Q: How does a binder grip a greasy patch of helix with acidic side chains around it? That is the problem on this target, a response regulator receiver domain-containing protein from Methylobacteriaceae.

The target: MDQPAPPAPRSDVRPDGTNDPRVLALVVESEAVLRIATADLLAEAGFEVLEAWSAPTATRQIELHTGLRLAIVDADLAGPQGRFVLAQEIAARRPDLSLIVLSAGLSPEPGDLPEQARFAQKPLSAALAREAWERIAR

The starting nanobody: QLQLVESGGGLVQAGGSLRLSCTASGSDVKEGWFRQGPGKEREFVAYILVQHPGMIYADSVKGRFTISRDNAKNTLYLQMNSLKSEDTAVYYCAAVVGFPTYTPVWGKGTRVTVSS

The predicted pose of the binder on its target:
Amino acid sequence: MDQPAPPAPRSDVRPDGTNDPRVLALVVESEAVLRIATADLLAEAGFEVLEAWSAPTATRQIELHTGLRLAIVDADLAGPQGRFVLAQEIAARRPDLSLIVLSAGLSPEPGDLPEQARFAQKPLSAALAREAWERIAR
Amino acid sequence: QLQLVESGGGLVQAGGSLRLSCTASGSDVKEGWFRQGPGKEREFVAYILVQHPGMIYADSVKGRFTISRDNAKNTLYLQMNSLKSEDTAVYYCAAVVGFPTYTPVWGKGTRVTVSS
Repeated sequence: MDQPAPPAPRSDVRPDGTNDPRVLALVVESEAVLRIATADLLAEAGFEVLEAWSAPTATRQIELHTGLRLAIVDADLAGPQGRFVLAQEIAARRPDLSLIVLSAGLSPEPGDLPEQARFAQKPLSAALAREAWERIAR
Repeated sequence: QLQLVESGGGLVQAGGSLRLSCTASGSDVKEGWFRQGPGKEREFVAYILVQHPGMIYADSVKGRFTISRDNAKNTLYLQMNSLKSEDTAVYYCAAVVGFPTYTPVWGKGTRVTVSS
């Protein structure tokens, strides 16, 4: 049975030139209300937003969308002993991908995060979403 | 079938307070608050974390709004203090249903108008 595609995000459609695709971001968050809130901020910043709620669904989105530029990864997804496992797996698969790791818990210890990742406390701020847009979009 | 009913909205002067309530018909519901002001897109307000202790607030309401839950009554609250005109919006309680995709369910909202 086909897994349903996430609903269309609220990103605006830019009438830019024929070769200027939208900038894709992925939100990985198991708590759906918080996932919606994070996706809203990214869409307001300019991203087209894909959603995942688990490690397998995140991996599938990454495999399906090679043009993905940013992933927002929930450190709280797998509980206290696996906080950074998904982020490290994504970084290994896509060393070119920008990563932001969000948590409601303690800051990471040295070596916990992949080199490409940044850590932030939940919730994603509008300022951080805009900063990511400015860094990633031309 | 999960149904969400918001209440407690109304007209209030700037600097005033209101307490919103959200009652859910389901037994196992995660809930948060969103709002939509006139001509604006939906905006996150507050959420109680389920898997970890804590609450999350939008920057625009932090320090003024407090989310809480009464598990015995299956009711989610939003205490709104020091209200400002930019808080004028329809406030929605949100919950999710449907493992594994967890589809959002919205109430019809309760209107809050903050007059100057």

A: In principle, it covers the nonpolar surface while leaving nearby charges with water or a polar partner. All structures and outcomes here are computed predictions, and none comes from an assay. Numbering is sequential along each chain, not by an antibody scheme, and residues are the binder's unless marked as the target's.

Q: The first mutant combines Gly32Phe, Tyr47Asn and Tyr102Trp. What happens?

A: Tyr47 hydrogen-bonds to target Glu31 and rests against target Glu31, Val33 and Leu34. Gly32 grazes target Val33, and Tyr102 skims target Ala32 and Arg35. The mutant scores far below the start, with no reliable binding arrangement. Lost packing or added bulk could be responsible.

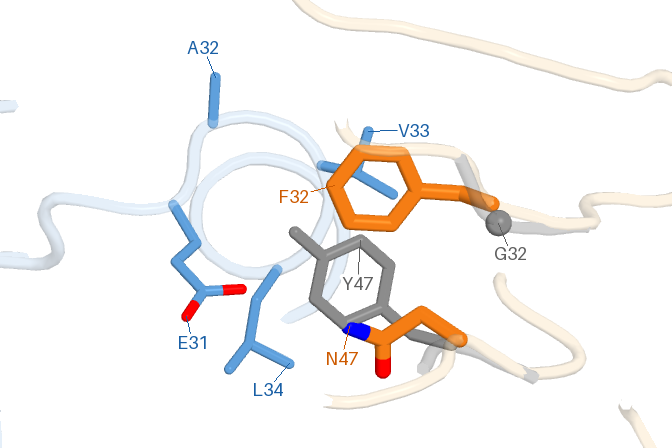
Tyr47Asn and Gly32Phe are overlaid on the starting pose near target Glu31, Val33 and Leu34, with old side chains gray, new ones orange and target residues blue. In every panel, a dashed line is a polar contact in that particular model; the text counts only contacts that most of the models share.

Q: And Gly32Lys alone, at the glycine beside target Val33?

A: It also scores far below the start and cannot be placed with confidence. There is probably no room for a long, charged side chain against the helix.

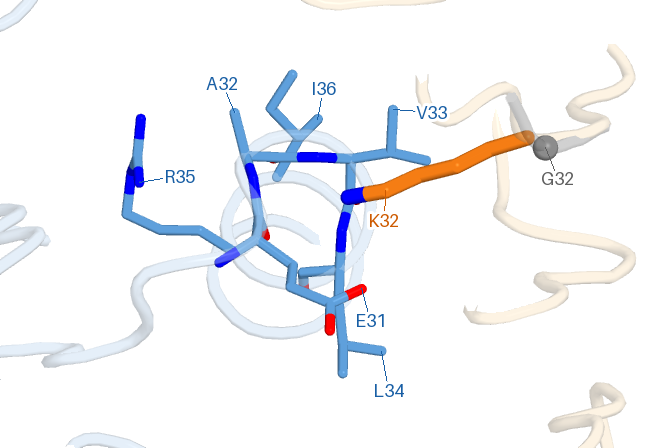
Gly32Lys is overlaid on the starting pose beside target Glu31 through Ile36.

Q: What about Gln51Asp?

A: Gln51 hydrogen-bonds to target Ser30 and has a backbone hydrogen bond with target Glu31. The mutant scores level with the start. Aspartate keeps only the backbone bond and brings like charge near that glutamate. New contacts from Val90 and Tyr92 to the target's N-terminal loop may compensate.

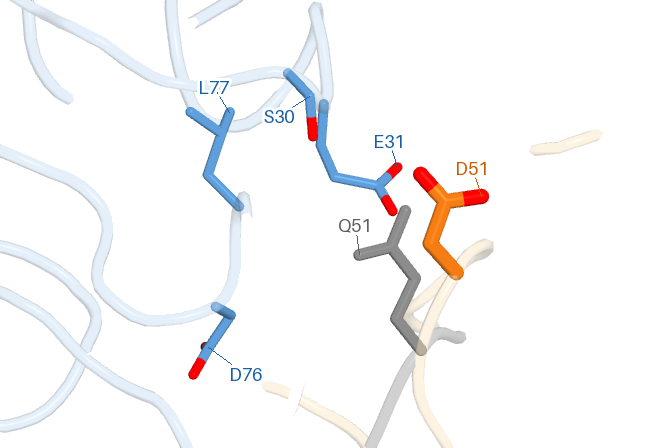
Gln51Asp is shown with target Ser30, Glu31 and Asp76.

Q: Ala95 just brushes target Val33. How does Ala95Trp fare?

A: About the same as the start. Tryptophan finds no lasting target contact, so its bulk probably lies away from the interface.

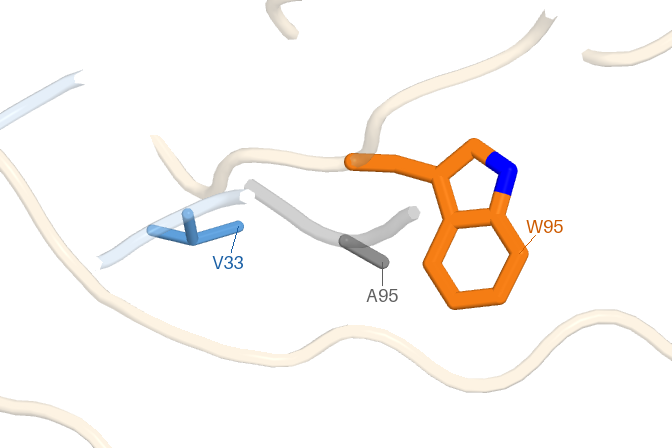
Ala95Trp is shown with target Val33.

Q: What does Ile56Glu do?

A: Ile56 lies against target Leu34, Lys122 and Pro123. This mutant scores far below the start, and no dependable pose emerges. Despite the lysine, the patch seems to call for a nonpolar partner, and burying a carboxylate is costly.

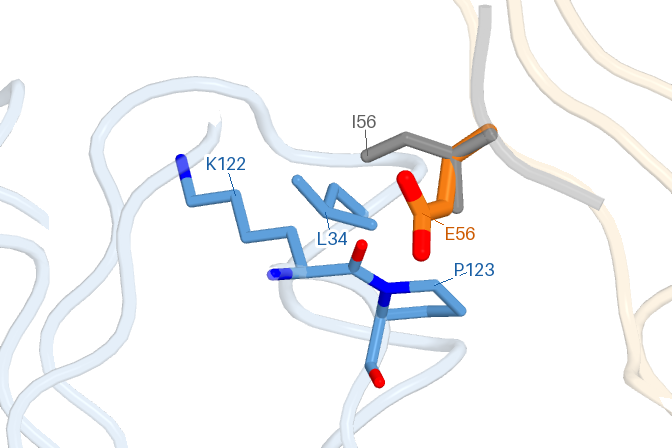
Ile56Glu is overlaid on the starting pose near target Leu34, Lys122 and Pro123.

Q: And Val96Asp?

A: Val96 sits against target Ala32. The mutant scores far above the start and becomes the current lead. Aspartate keeps that contact and adds a hydrogen bond to the alanine's backbone. Exposed amides at the start of a helix suit a short carboxylate, which may outweigh repulsion from target Glu31. The pose also shifts: Gln36, Glu41 and Arg42 reach the target's N-terminal loop, while Val50 and Gln51 each lose a hydrogen bond.

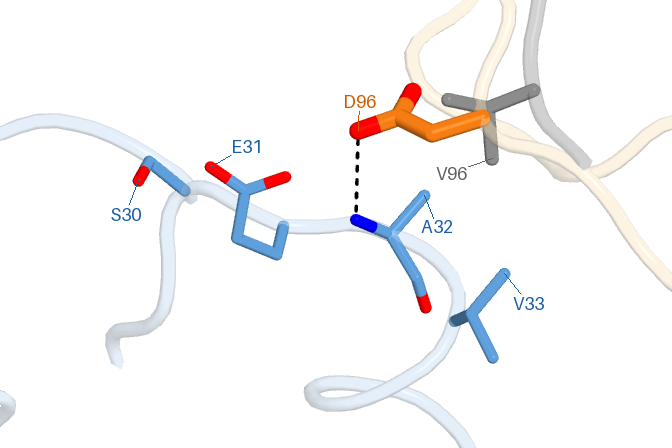
Val96Asp is shown with target Ser30 through Val33.

Q: What if Asp96Leu replaces that hydrogen-bonding side chain?

A: It scores far below the current lead, without a trustworthy pose. Leucine's side chain cannot accept a hydrogen bond and may crowd the helix.

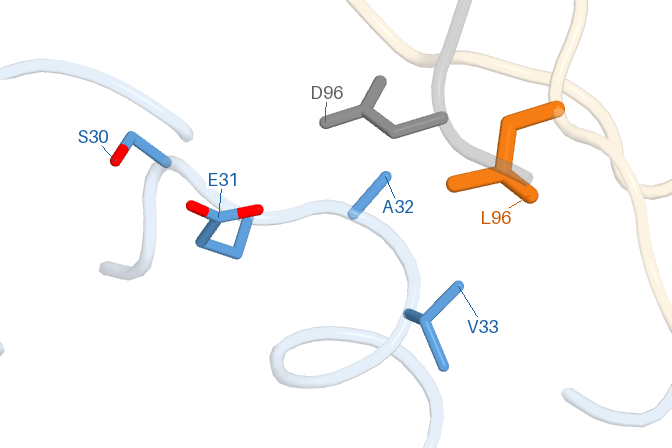
Asp96Leu is shown with target Glu31 and Ala32.

Q: How about Ala95Ile, Asp96Ala and Thr103Val together?

A: Asp96 bonds to target Ala32, while Ala95 and Thr103 only graze the helix. The combination scores below the current lead. Ala96 scarcely reaches target Ala32, the other two make no stable contact, and Lys30 loses a salt bridge to target Glu31. The missing aspartate is a plausible cause, though not isolated here.

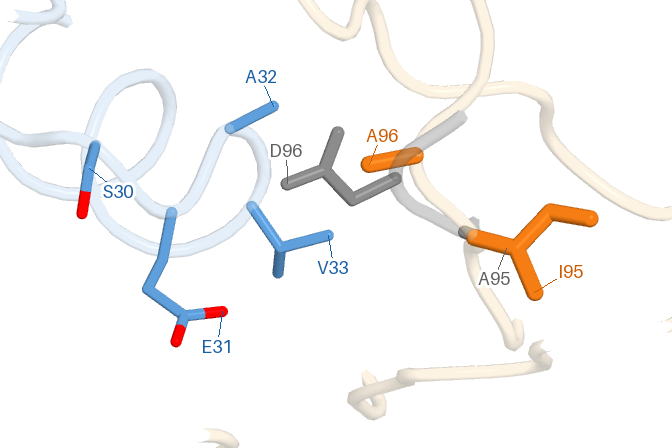
Asp96Ala and Ala95Ile are shown with target Ala32 and Val33.

Q: Ile56 now touches target Leu34 and Pro123. What comes of Ile56Tyr?

A: It scores on a par with the current lead, and isoleucine stays. Tyrosine leans on target Lys122 and Pro123, so its ring apparently supplies the nonpolar surface that glutamate lacks.

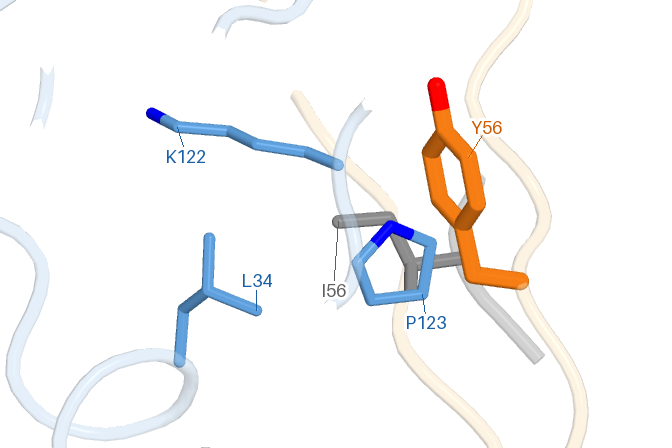
Ile56Tyr is shown with target Leu34, Lys122 and Pro123.

Q: And Val50Tyr with Ala95Ile and Asp96Glu?

A: Val50 and Ala95 lightly touch target Glu31 and Val33 respectively, and Asp96 bonds to the target's backbone. The mutant scores far below the current lead. Tyr50 has no lasting contact, Ile95 remains marginal, and Glu96 touches target Ala32 without the hydrogen bond. Glutamate may be too long to make it, though the other edits could contribute.

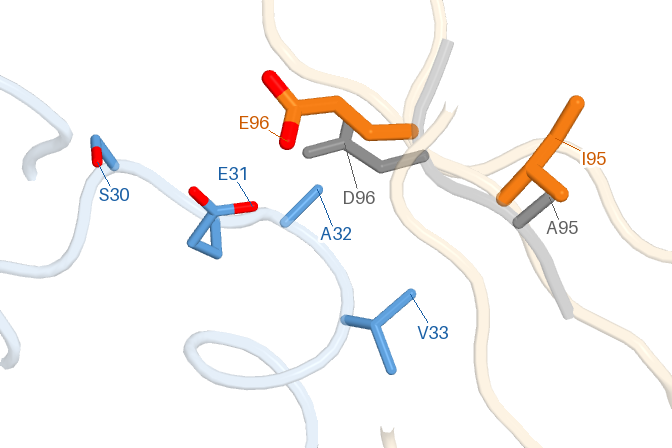
Asp96Glu and Ala95Ile are shown with target Glu31, Ala32 and Val33.

Q: Pro53 has no consistent contact with the target. How does Pro53Gln do?

A: It scores above the current lead and takes its place. Glutamine has no consistent contact either, but Phe44 gains target Leu34 and Pro123, and Ile56 regains target Lys122. Removing proline's backbone constraint may let the binder settle more closely.

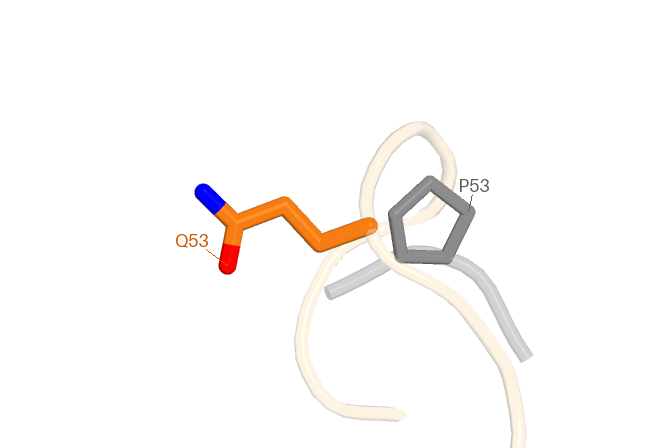
Pro53Gln is shown with no target residue close enough to draw.

Q: What does Asp96Val do in this background?

A: Asp96 still bonds to target Ala32, and the reversal scores far below the current lead. Valine keeps the packing without the bond, and Tyr102 loses its hold on target Arg35 and Trp53. As a single edit, this supports the inference that the hydrogen bond matters.

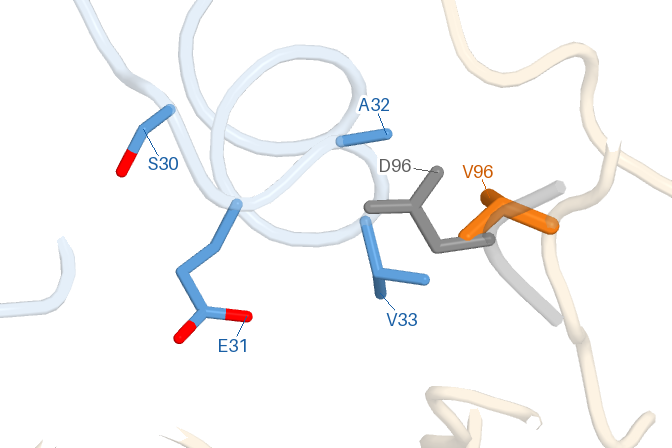
Asp96Val is shown with target Glu31 and Ala32.

Q: Suppose Gln53Pro, Asp96Val and Gly98Asp come together?

A: Of the old residues, only Asp96 engages the target steadily. The result scores far below the current lead. Val96 again lacks the bond to target Ala32, while Pro53 and Asp98 find no partner. An aspartate two positions along appears to be no substitute.

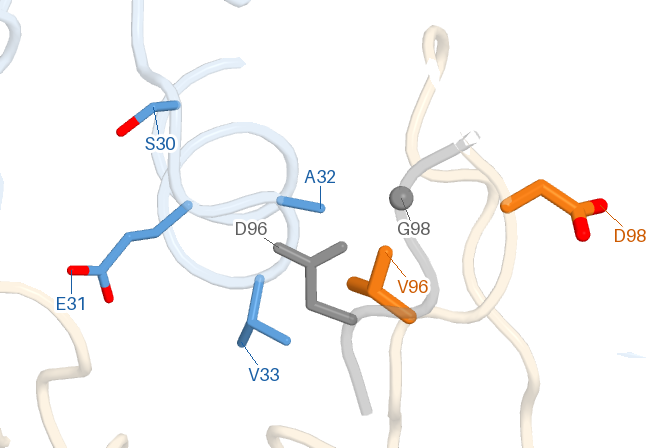
Asp96Val and Gly98Asp are shown with target Ser30 through Val33.

Q: What about Tyr47Asn, Ile56Met and Asp96Thr?

A: Tyr47 and Asp96 hydrogen-bond to target Glu31 and Ala32, and Ile56 covers target Leu34, Lys122 and Pro123. This mutant scores far below the current lead. The pose shifts and both bonds disappear, while methionine keeps isoleucine's partners. That points toward positions 47 and 96 without separating them.

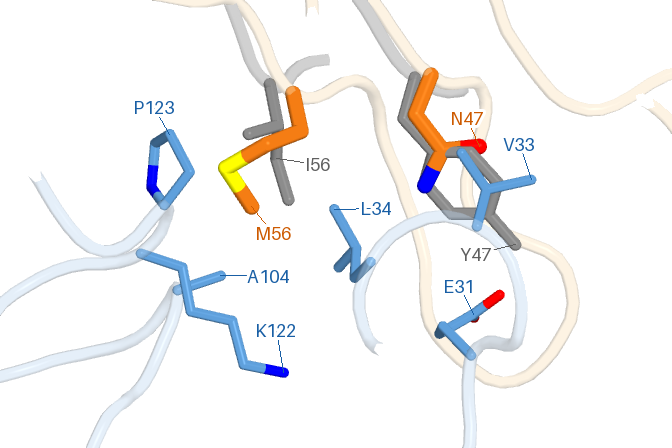
Ile56Met and Tyr47Asn are shown with target Glu31, Val33, Leu34, Lys122 and Pro123.

Q: Tyr102 rests on target Trp53 and has a backbone hydrogen bond with target Arg35. How does Tyr102Met compare?

A: It scores even with the current lead and is not kept. Methionine preserves both contacts, suggesting the ring is dispensable.

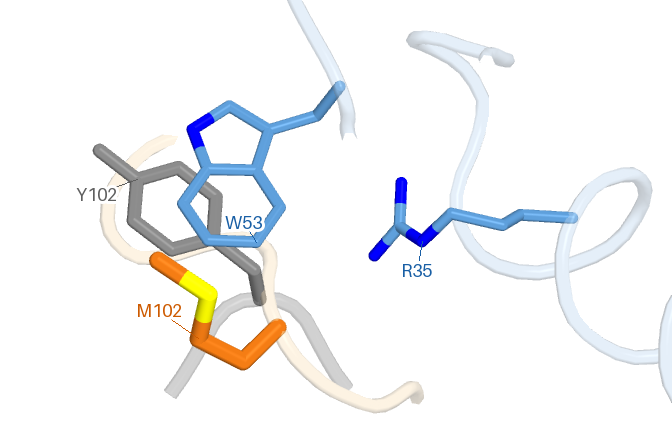
Tyr102Met is shown with target Arg35 and Trp53.

Q: And Gly54Val, Ala94Ile and Phe99Leu?

A: Ala94 grazes target Val33, and the other two have no regular contact. Scoring above the current lead, this mutant replaces it. Ile94 fits against target Val33, Val54 brushes target Ala104, and Leu99 stays unengaged. Phe34 gives up target Val33, and Pro100 takes over target Trp53 as Tyr102 lets go. Filling space beside the helix may help, but no edit can take sole credit.

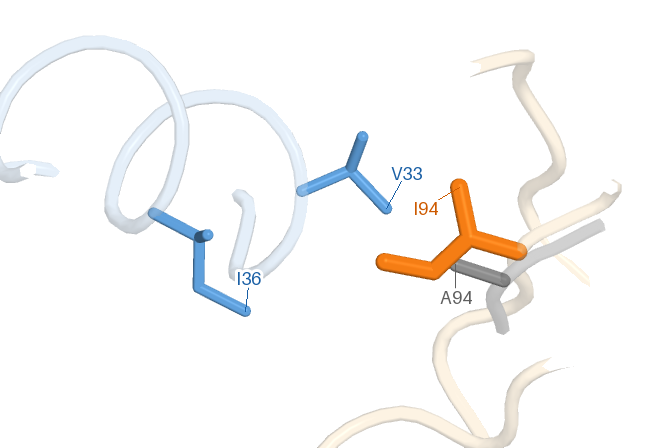
Ala94Ile is shown with target Val33 and Ile36.

Q: With Tyr102 now off the target, what does Tyr102Met do?

A: It scores about the same as the current lead, so tyrosine stays. Methionine also lacks a steady contact, which probably explains the tie.

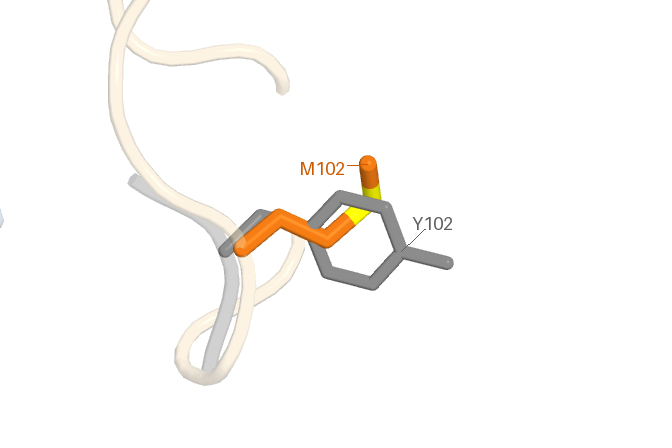
Tyr102Met is shown with no target residue close enough to draw.

Q: Which design ranks highest overall?

A: The one carrying Pro53Gln, Gly54Val, Ala94Ile, Val96Asp and Phe99Leu. It scores far above the start, with a confidently predicted interface.

Its sequence: QLQLVESGGGLVQAGGSLRLSCTASGSDVKEGWFRQGPGKEREFVAYILVQHQVMIYADSVKGRFTISRDNAKNTLYLQMNSLKSEDTAVYYCIADVGLPTYTPVWGKGTRVTVSS

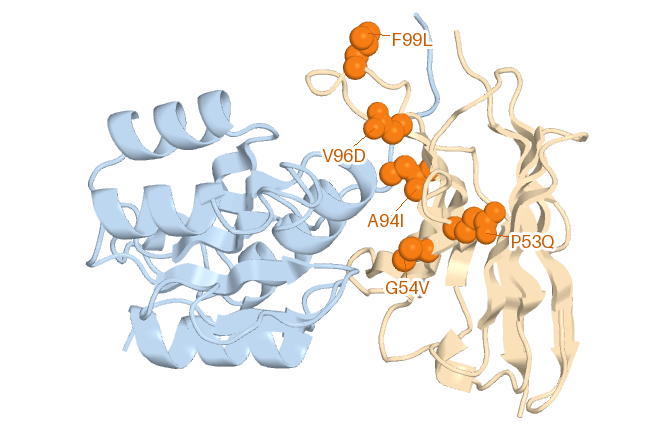
The whole complex is shown with the target pale blue, the binder pale orange and side chains that differ from the start as orange spheres.

Q: So what does this target want from a binder?

A: The predictions favor nonpolar cover for target Val33, Leu34, Ile36 and Ala37, supplied by Phe34, Phe44, Tyr47, Ile94 and Pro104. Position 56 extends that cover to target Lys122 and Pro123, with isoleucine or tyrosine serving about equally.

Around this core they favor well-placed polar groups: Tyr47 and Lys30 pair with target Glu31, and Arg42 with target Asp40. The clearest preference is aspartate at 96, beside target Ala32. Its hydrogen bond appears in earlier leads but not in the top design, so that explanation remains tentative. Glutamine is preferred to proline at 53, probably indirectly, while 51, 95 and 102 tolerate the single edits tried.

The predictions argue against a large side chain in place of Gly32, an acid at 56 and any of the tried replacements for Asp96. They also disfavor asparagine at 47, though that evidence comes only from combined edits.